# Mutations in an antibody Fv designed against a Weeksellaceae carrier domain-containing protein

Target, a carrier domain-containing protein from Weeksellaceae: MSVNEFIKNFQSQLENTDTAIEPETAYSKESYWDSLTAMVIKVMIEDEYGVDIEPEQITAFKDINELYSFIVEKKQ

Starting Fv: VH: QVQLVQSGAEVKKPGSSVKVSCKASGYTFTDYAISWVRQAPGQGLEWIGGIRIYSDRINYNAKFQGRVTITVDKSTTTAYMELSSLRSEDTAVYFCARLIHYNYRRGMDVWGQGTTVTVSS VL: DIQMTQSPSSLSASVGDRVTITCKASQSTVLGTAWYQQKPGKAPKFLIYAASNLESGVPDRFSGSGSGTDFTLTISSLQPEDFATYFCQQKRYGKFTFGQGTKLEIK

The two are predicted to dock like this:
Amino acid sequence: MSVNEFIKNFQSQLENTDTAIEPETAYSKESYWDSLTAMVIKVMIEDEYGVDIEPEQITAFKDINELYSFIVEKKQ
Amino acid sequence: QVQLVQSGAEVKKPGSSVKVSCKASGYTFTDYAISWVRQAPGQGLEWIGGIRIYSDRINYNAKFQGRVTITVDKSTTTAYMELSSLRSEDTAVYFCARLIHYNYRRGMDVWGQGTTVTVSS
Amino acid sequence: DIQMTQSPSSLSASVGDRVTITCKASQSTVLGTAWYQQKPGKAPKFLIYAASNLESGVPDRFSGSGSGTDFTLTISSLQPEDFATYFCQQKRYGKFTFGQGTKLEIK
């Protein structure tokens, strides 16, 4: 699995699928980020990666890279 | 119009296999997942497994792991479920369903008509 | 792993009645449950997603509520076409579990 695959999964969860997402994207600072978005991302991570993570944890990561690194570590 | 059309009814002997097809049309096949659900006579719904078409990622109900194989042919937009080592308790109607796994609206929104599989000697 | 228990397992009611069906999950859900309606000899029909949101084309006499482990489906004024079996559904870790179903019979 790769960060690029994770970005595609993440991007597909957003209402506007044209939203630019990069490894350095500070998603929690963007206009689309709210409690519903955090819950939807939690579900995607649970379903695709088998990792438990709370919405507030997801919101607290700096960017996609930090979130993805946490997921990779937890899968091991 | 979104549609899932399944193959016809099957009568099988114990120990054999059955392969049910599910032809999808009217939508972008790779944007969704396909899920397989069965229903024995007079019983509830039992999830068998499913596949994320884009990534080819498969999940099975542990009850069926080792006996079920889910595959797809992206060129014909067709999903398949093969169940082996059939027993009489596998007699059921087998459904395929389109699974929404994106965003907030999640669930099995479009279902095939069902395929009756009868396992008897 | 996840168990979904519906109550009641069967129910008889009259046209115009208010009907409530409950669903209890053995583990807390994320985004709530889905609900399906199945008429005899037919495929299930998607009714409600994320505990309380009606699928397009579902009459507004249907409503859903709940969070965590406890969910309800309510029909505010039962109609003859609502005779069916109703299933709740949960998903965790990409794996689905349906409740055992509630058979609603119209008197």

Numbering is sequential along each chain. Antibody residues are marked heavy-chain or light-chain, and all others belong to the target. Every structure and outcome here is computed, with nothing measured in the laboratory.

The site is mostly helical. Heavy-chain CDR-H2 and CDR-H3 meet a polar stretch at K8, S12 and Q13. Light-chain CDR-L1 covers the hydrophobic M39, V40 and V43, while basic residues from both chains face the acidic E46, D47 and E48.

## Mutant 1: heavy-chain Y102T + light-chain V30I

In the starting design, heavy-chain Y102 rests on S12, and light-chain V30 on K42 and V43. The mutant scores about level with the start, which remains the incumbent. The threonine only grazes S12 and Q13, the isoleucine meets M39 and V43, and heavy-chain H101 gains a backbone hydrogen bond to Q13. These small changes may cancel.

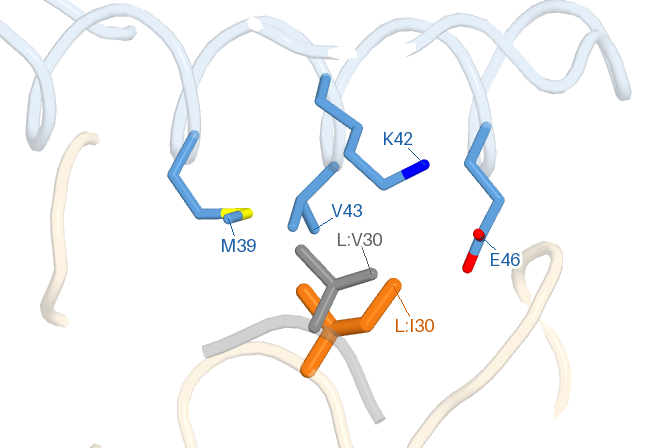
Light-chain V30I, with the old side chain gray, the new one orange and target residues M39, K42, V43 and E46 blue. Only one of the repeated predictions is pictured each time, with dashes for its possible hydrogen bonds; the discussion ignores those that don't recur across predictions.

## Mutant 2: light-chain V30W + Y93F

Light-chain V30 touches K42 and V43, while light-chain Y93 lies against E46 and D52, hydrogen-bonding to both. Predicted affinity increases, and this mutant becomes the incumbent. The tryptophan reaches L36 and M39; the phenylalanine loses the D52 hydrogen bond but adds contact with G50. Greater nonpolar burial is a plausible cause, though neither mutation is isolated.

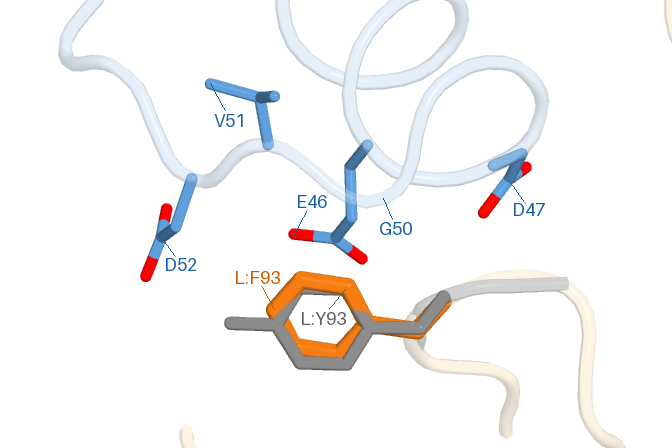
Light-chain Y93F beside target E46, G50 and D52.

## Mutant 3: heavy-chain N103R + Y104I

Heavy-chain N103 hydrogen-bonds to Q13 through its backbone, and heavy-chain Y104 now only brushes V40. The pair scores far above the incumbent and is carried forward. The arginine keeps that bond, also bonds to the Q13 backbone, and lies along Q13, E15 and V40. Its heavy-chain neighbors gain hydrogen bonds to Q13, L14 and E15. Since the isoleucine makes little contact, the long arginine probably contributes more.

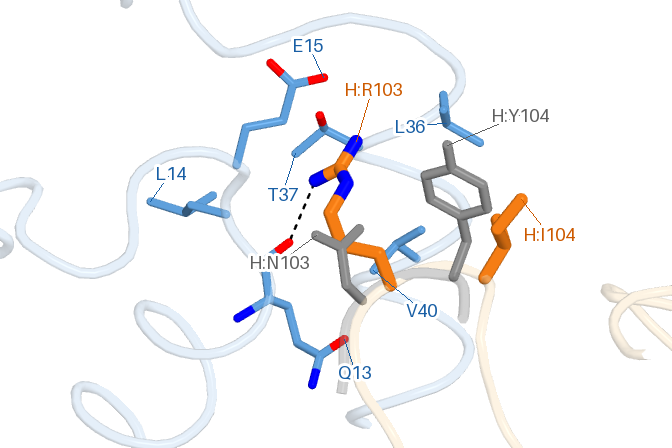
Heavy-chain N103R + Y104I with target Q13, E15, L36 and V40.

## Mutant 4: heavy-chain R106Y + light-chain K91D

Both original residues form salt bridges with D47, and heavy-chain R106 also contacts Q13 and V43. The combination is computed to be strongly unfavorable. The tyrosine hydrogen-bonds to D47, but the salt bridges are gone and the new aspartate sits close to that carboxylate. Repulsion in place of attraction is the likely cost.

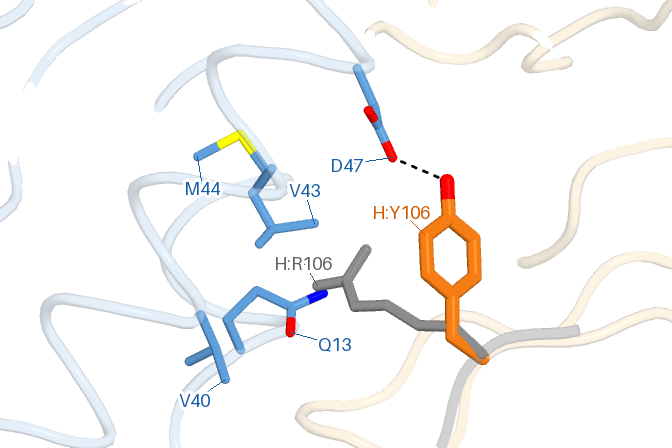
Heavy-chain R106Y near target Q13, V43 and D47.

## Mutant 5: heavy-chain R103L + R106F

Heavy-chain R103 engages Q13, E15 and V40, and heavy-chain R106 engages Q13, V43 and D47. This mutant comes out far behind in the prediction. The leucine touches L14 and E15, while the phenylalanine finds no lasting partner. Hydrogen bonds to Q13 disappear, suggesting that hydrophobic bulk cannot replace the polar network.

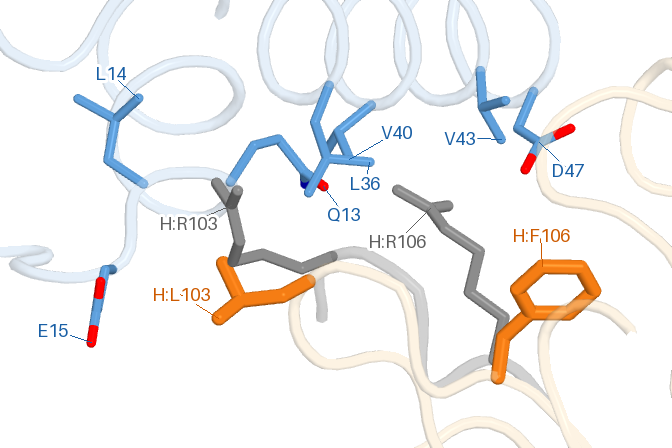
Heavy-chain R103L + R106F with target Q13, L14, E15 and D47.

## Mutant 6: heavy-chain H101S + light-chain R92K

The backbone of heavy-chain H101 bonds to Q13, and light-chain R92 forms a salt bridge with E46. Together the mutations are predicted to boost binding, giving a new incumbent. The serine keeps the backbone bond, while the lysine hardly reaches E46. A close approach between light-chain R92 and the like-charged K42 disappears, which may help, but the contacts do not fully explain the gain.

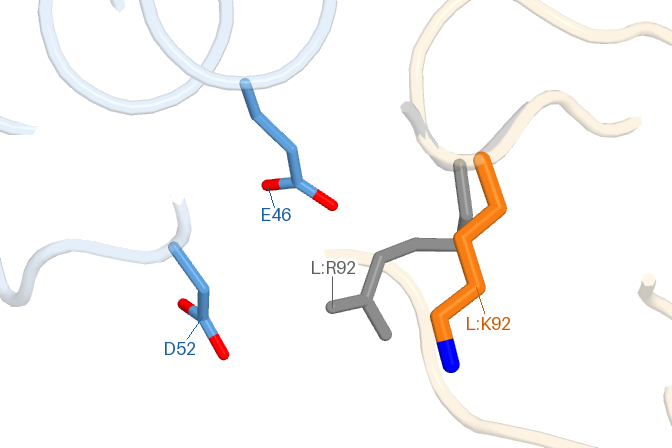
Light-chain R92K with target E46 and D52.

## Mutant 7: heavy-chain Y102H + R103Q

Heavy-chain Y102 hydrogen-bonds to the E15 backbone, and heavy-chain R103 to that of Q13. Predicted affinity decreases sharply. The histidine contacts S12 and Q13, which the glutamine only skims, and heavy-chain R106 loses its salt bridge to D47. CDR-H3 appears less well seated, possibly through both mutations.

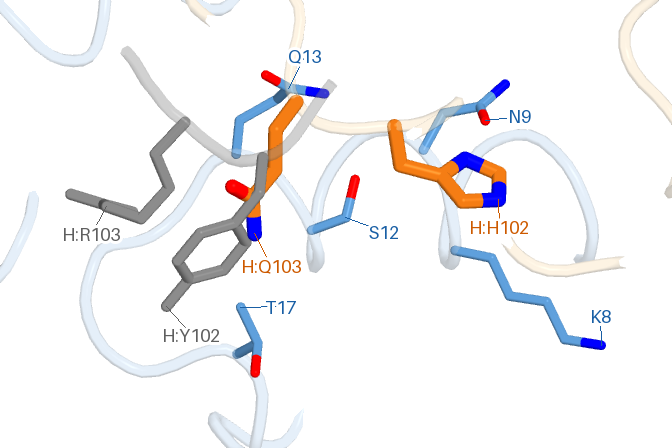
Heavy-chain Y102H + R103Q near target S12 and Q13, with the old binder superimposed on the new pose.

## Mutant 8: heavy-chain R52M + light-chain L31P

Heavy-chain R52 forms a salt bridge with E48, and light-chain L31 sits against M39 and V43. The prediction is essentially unchanged, so the incumbent stays. The methionine still touches E48, whereas the proline has no persistent contact. New CDR-H3 contacts with L14 and V40 may compensate, or the lost interactions may matter little.

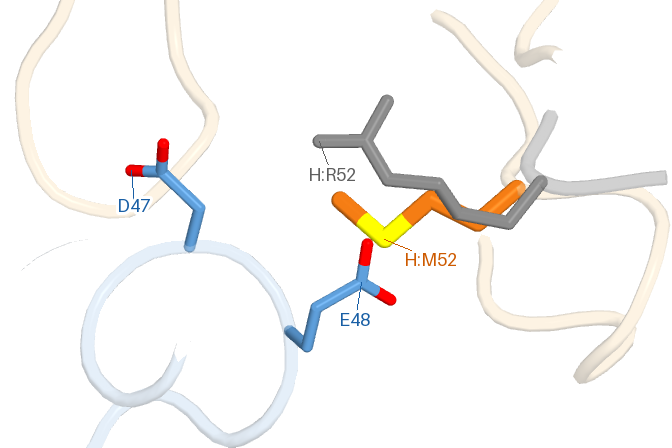
Heavy-chain R52M beside target D47 and E48.

## Mutant 9: heavy-chain R52F + R103P

Heavy-chain R52 pairs with E48, while heavy-chain R103 lies along Q13 and E15. The mutant scores far below the incumbent. No reliable binding arrangement emerges, so contacts cannot be assigned. Proline lacks an amide hydrogen and restricts the backbone, which could disrupt CDR-H3, although the phenylalanine may also contribute.

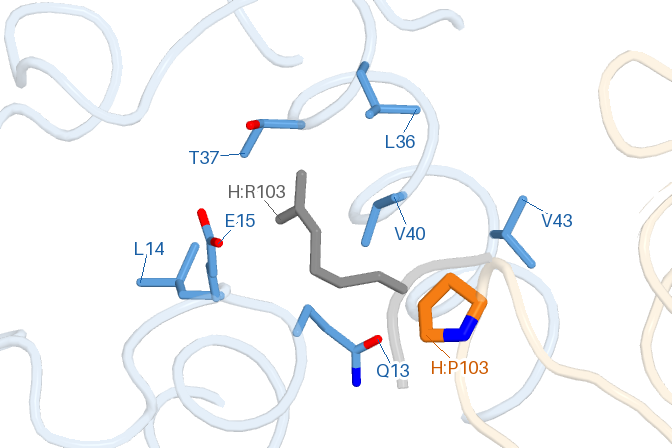
Heavy-chain R103P with target Q13, E15 and V40.

## Mutant 10: heavy-chain S55N + light-chain L31Y

Heavy-chain S55 lies at the edge of E5, and light-chain L31 covers M39 and V43. The pair is predicted to diminish binding greatly. The asparagine gains a hydrogen bond to E5, while the tyrosine keeps V43 but loses M39. Because proline was tolerated there, lost packing alone is an unlikely cause; the ring may fit poorly, or the asparagine may carry a hidden cost.

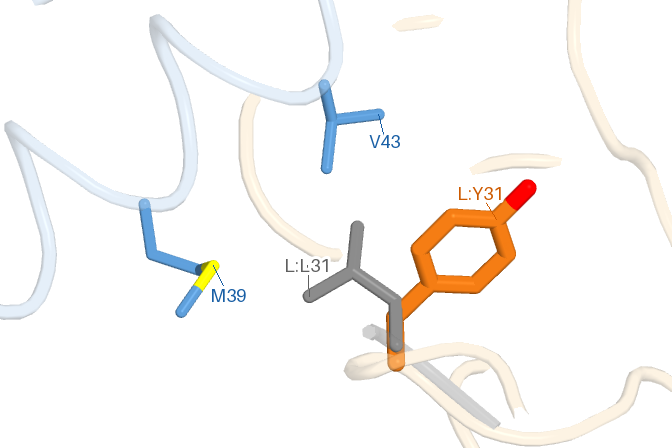
Light-chain L31Y with target M39 and V43.

## Mutant 11: heavy-chain N59Y + Y102Q

Heavy-chain N59 has no regular target partner, and heavy-chain Y102 bonds to the E15 backbone. In the prediction, this mutant comes out behind. The new tyrosine hydrogen-bonds to the backbone at D47 and E48, but the glutamine makes only glancing contacts. Losing the reach to E15 may outweigh the additions.

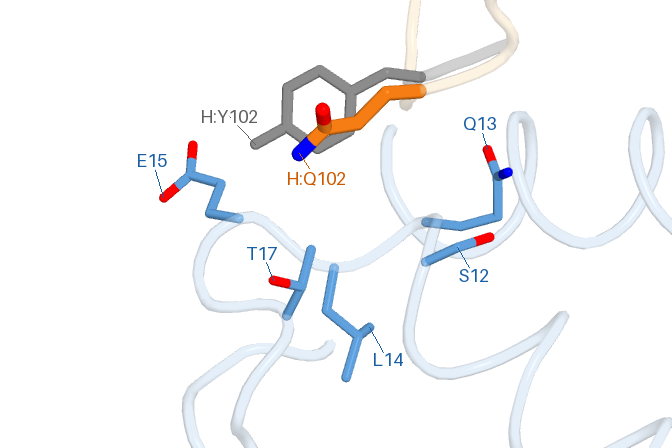
Heavy-chain Y102Q near target S12, Q13, E15 and T17.

## Mutant 12: heavy-chain S55N + light-chain G94L

Heavy-chain S55 scarcely meets E5, while light-chain G94 makes a backbone hydrogen bond to D47. A large decrease in predicted affinity follows. The leucine keeps that bond and presses against D47, and the asparagine has no stable contact. CDR-L3 may need glycine's flexibility, but heavy-chain S55N, shared with mutant 10, is also suspect.

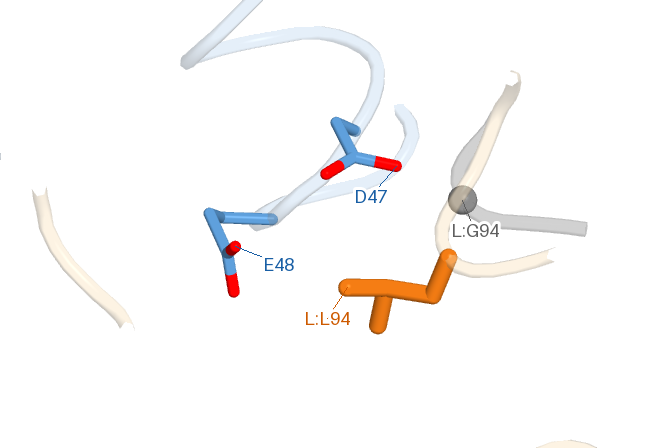
Light-chain G94L beside target D47 and E48.

## Mutant 13: heavy-chain R52E + light-chain F93R

Heavy-chain R52 balances the charge of E48, and light-chain F93 lies over E46, G50 and D52. The change is computed to be unfavorable. The new arginine forms a salt bridge with D52, but the glutamate sits near E48. As neutral methionine was tolerated in that position, repulsion is a likelier cause than the missing salt bridge; removing the aromatic ring may also matter.

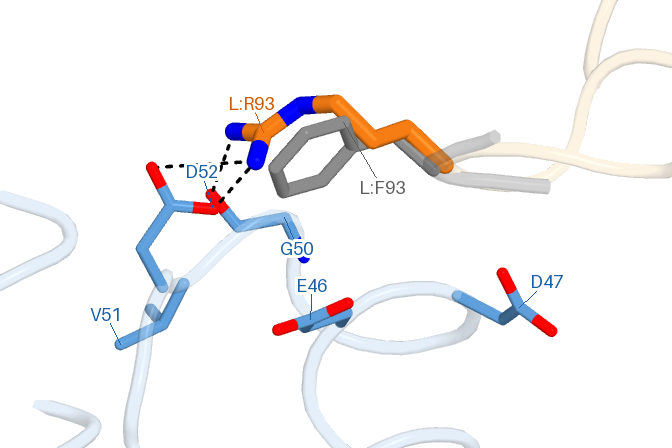
Light-chain F93R with target D47, G50 and D52.

## Mutant 14: light-chain W30V + K91R

Light-chain W30 now spans M39, K42, V43 and P55, and light-chain K91 pairs with D47. The mutant scores on a par with the incumbent, which is retained. The valine keeps those contacts except P55, and the arginine preserves the salt bridge. Positive charge near D47 seems to matter more than which residue supplies it.

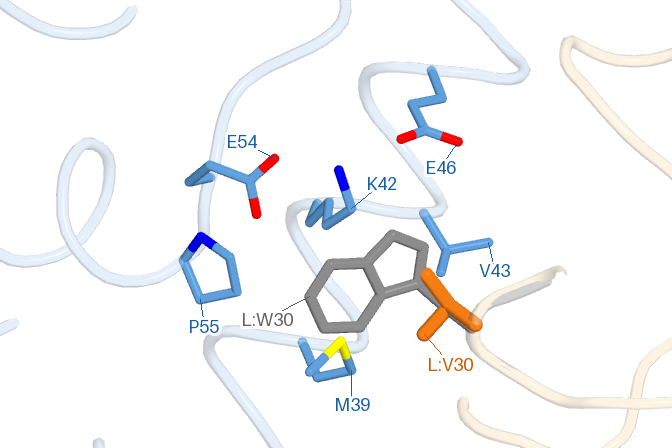
Light-chain W30V with target M39, K42, V43 and P55.

## Mutant 15: heavy-chain Y102W + light-chain W30F

Heavy-chain Y102 reaches the E15 backbone, and light-chain W30 covers M39, K42, V43 and P55. These aromatic exchanges come out far behind in the prediction. The binder shifts, placing the new tryptophan on K8 and N9 and the phenylalanine on L36 and M39. Heavy-chain S101 and R103 lose backbone bonds to Q13, perhaps because the larger ring displaces CDR-H3.

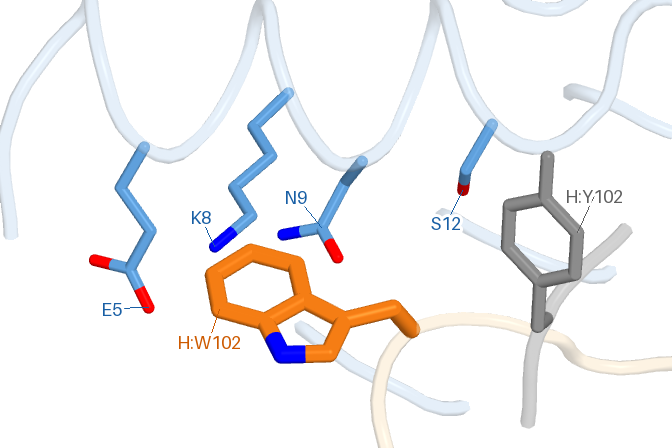
Heavy-chain Y102W near target K8, N9 and S12, with the old binder superimposed on the new pose.

## Mutant 16: heavy-chain Y54Q + R106S

Heavy-chain Y54 rests on E5 and K8, while heavy-chain R106 contacts Q13, V43 and D47. Predicted affinity holds roughly steady, and the incumbent stays. The glutamine keeps K8, the serine makes no sustained contact, and heavy-chain R103 gains T37 and V40. Heavy-chain R106 thus seems dispensable, so mutants 4 and 5 may reflect their partner mutations or poorly fitting aromatic replacements.

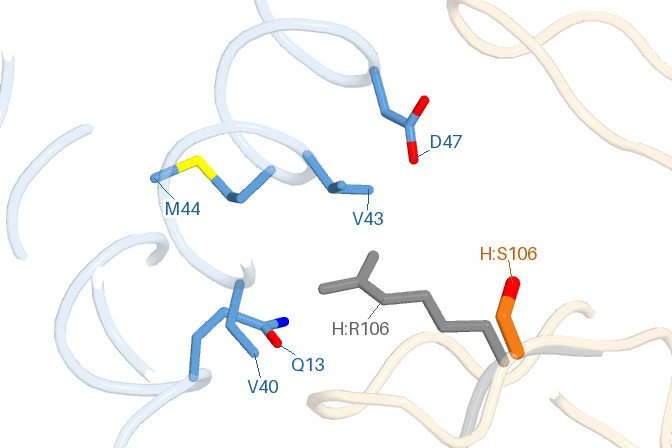
Heavy-chain R106S near target Q13, V43 and D47.

## The final design and what the target wants

The best design is mutant 6, which scores far above the start and has a confidently predicted interface. It carries heavy-chain H101S + N103R + Y104I and light-chain V30W + R92K + Y93F.

Final Fv: VH: QVQLVQSGAEVKKPGSSVKVSCKASGYTFTDYAISWVRQAPGQGLEWIGGIRIYSDRINYNAKFQGRVTITVDKSTTTAYMELSSLRSEDTAVYFCARLISYRIRRGMDVWGQGTTVTVSS VL: DIQMTQSPSSLSASVGDRVTITCKASQSTWLGTAWYQQKPGKAPKFLIYAASNLESGVPDRFSGSGSGTDFTLTISSLQPEDFATYFCQQKKFGKFTFGQGTKLEIK

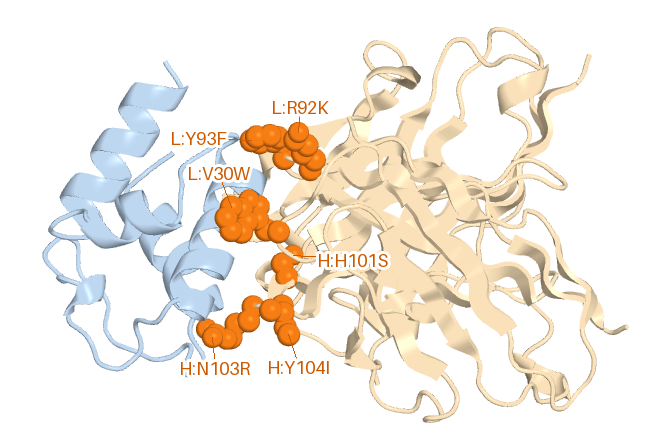
The whole final complex, with the target pale blue, the binder pale orange and side chains that differ from the start as orange spheres.

Because mutations come in pairs, preferences at single positions are inferences. The predictions most clearly favor a CDR-H3 hydrogen-bonded along Q13 to E15, with arginine at heavy-chain 103 and, once that is present, tyrosine at heavy-chain 102. At the acidic patch, they favor lysine or arginine at light-chain 91 facing D47, alongside light-chain F93 and G94. Over M39 and V43, they accept tryptophan or valine at light-chain 30, next to light-chain L31. The salt bridges of heavy-chain R52 and R106 and light-chain R92 appear individually expendable.

The predictions disfavor acidic side chains opposite D47 or E48, and every tested replacement of heavy-chain R103. Aromatics at heavy-chain 106, heavy-chain S55N, and light-chain W30F, L31Y and G94L occur only in mutants with large predicted losses, and are best avoided.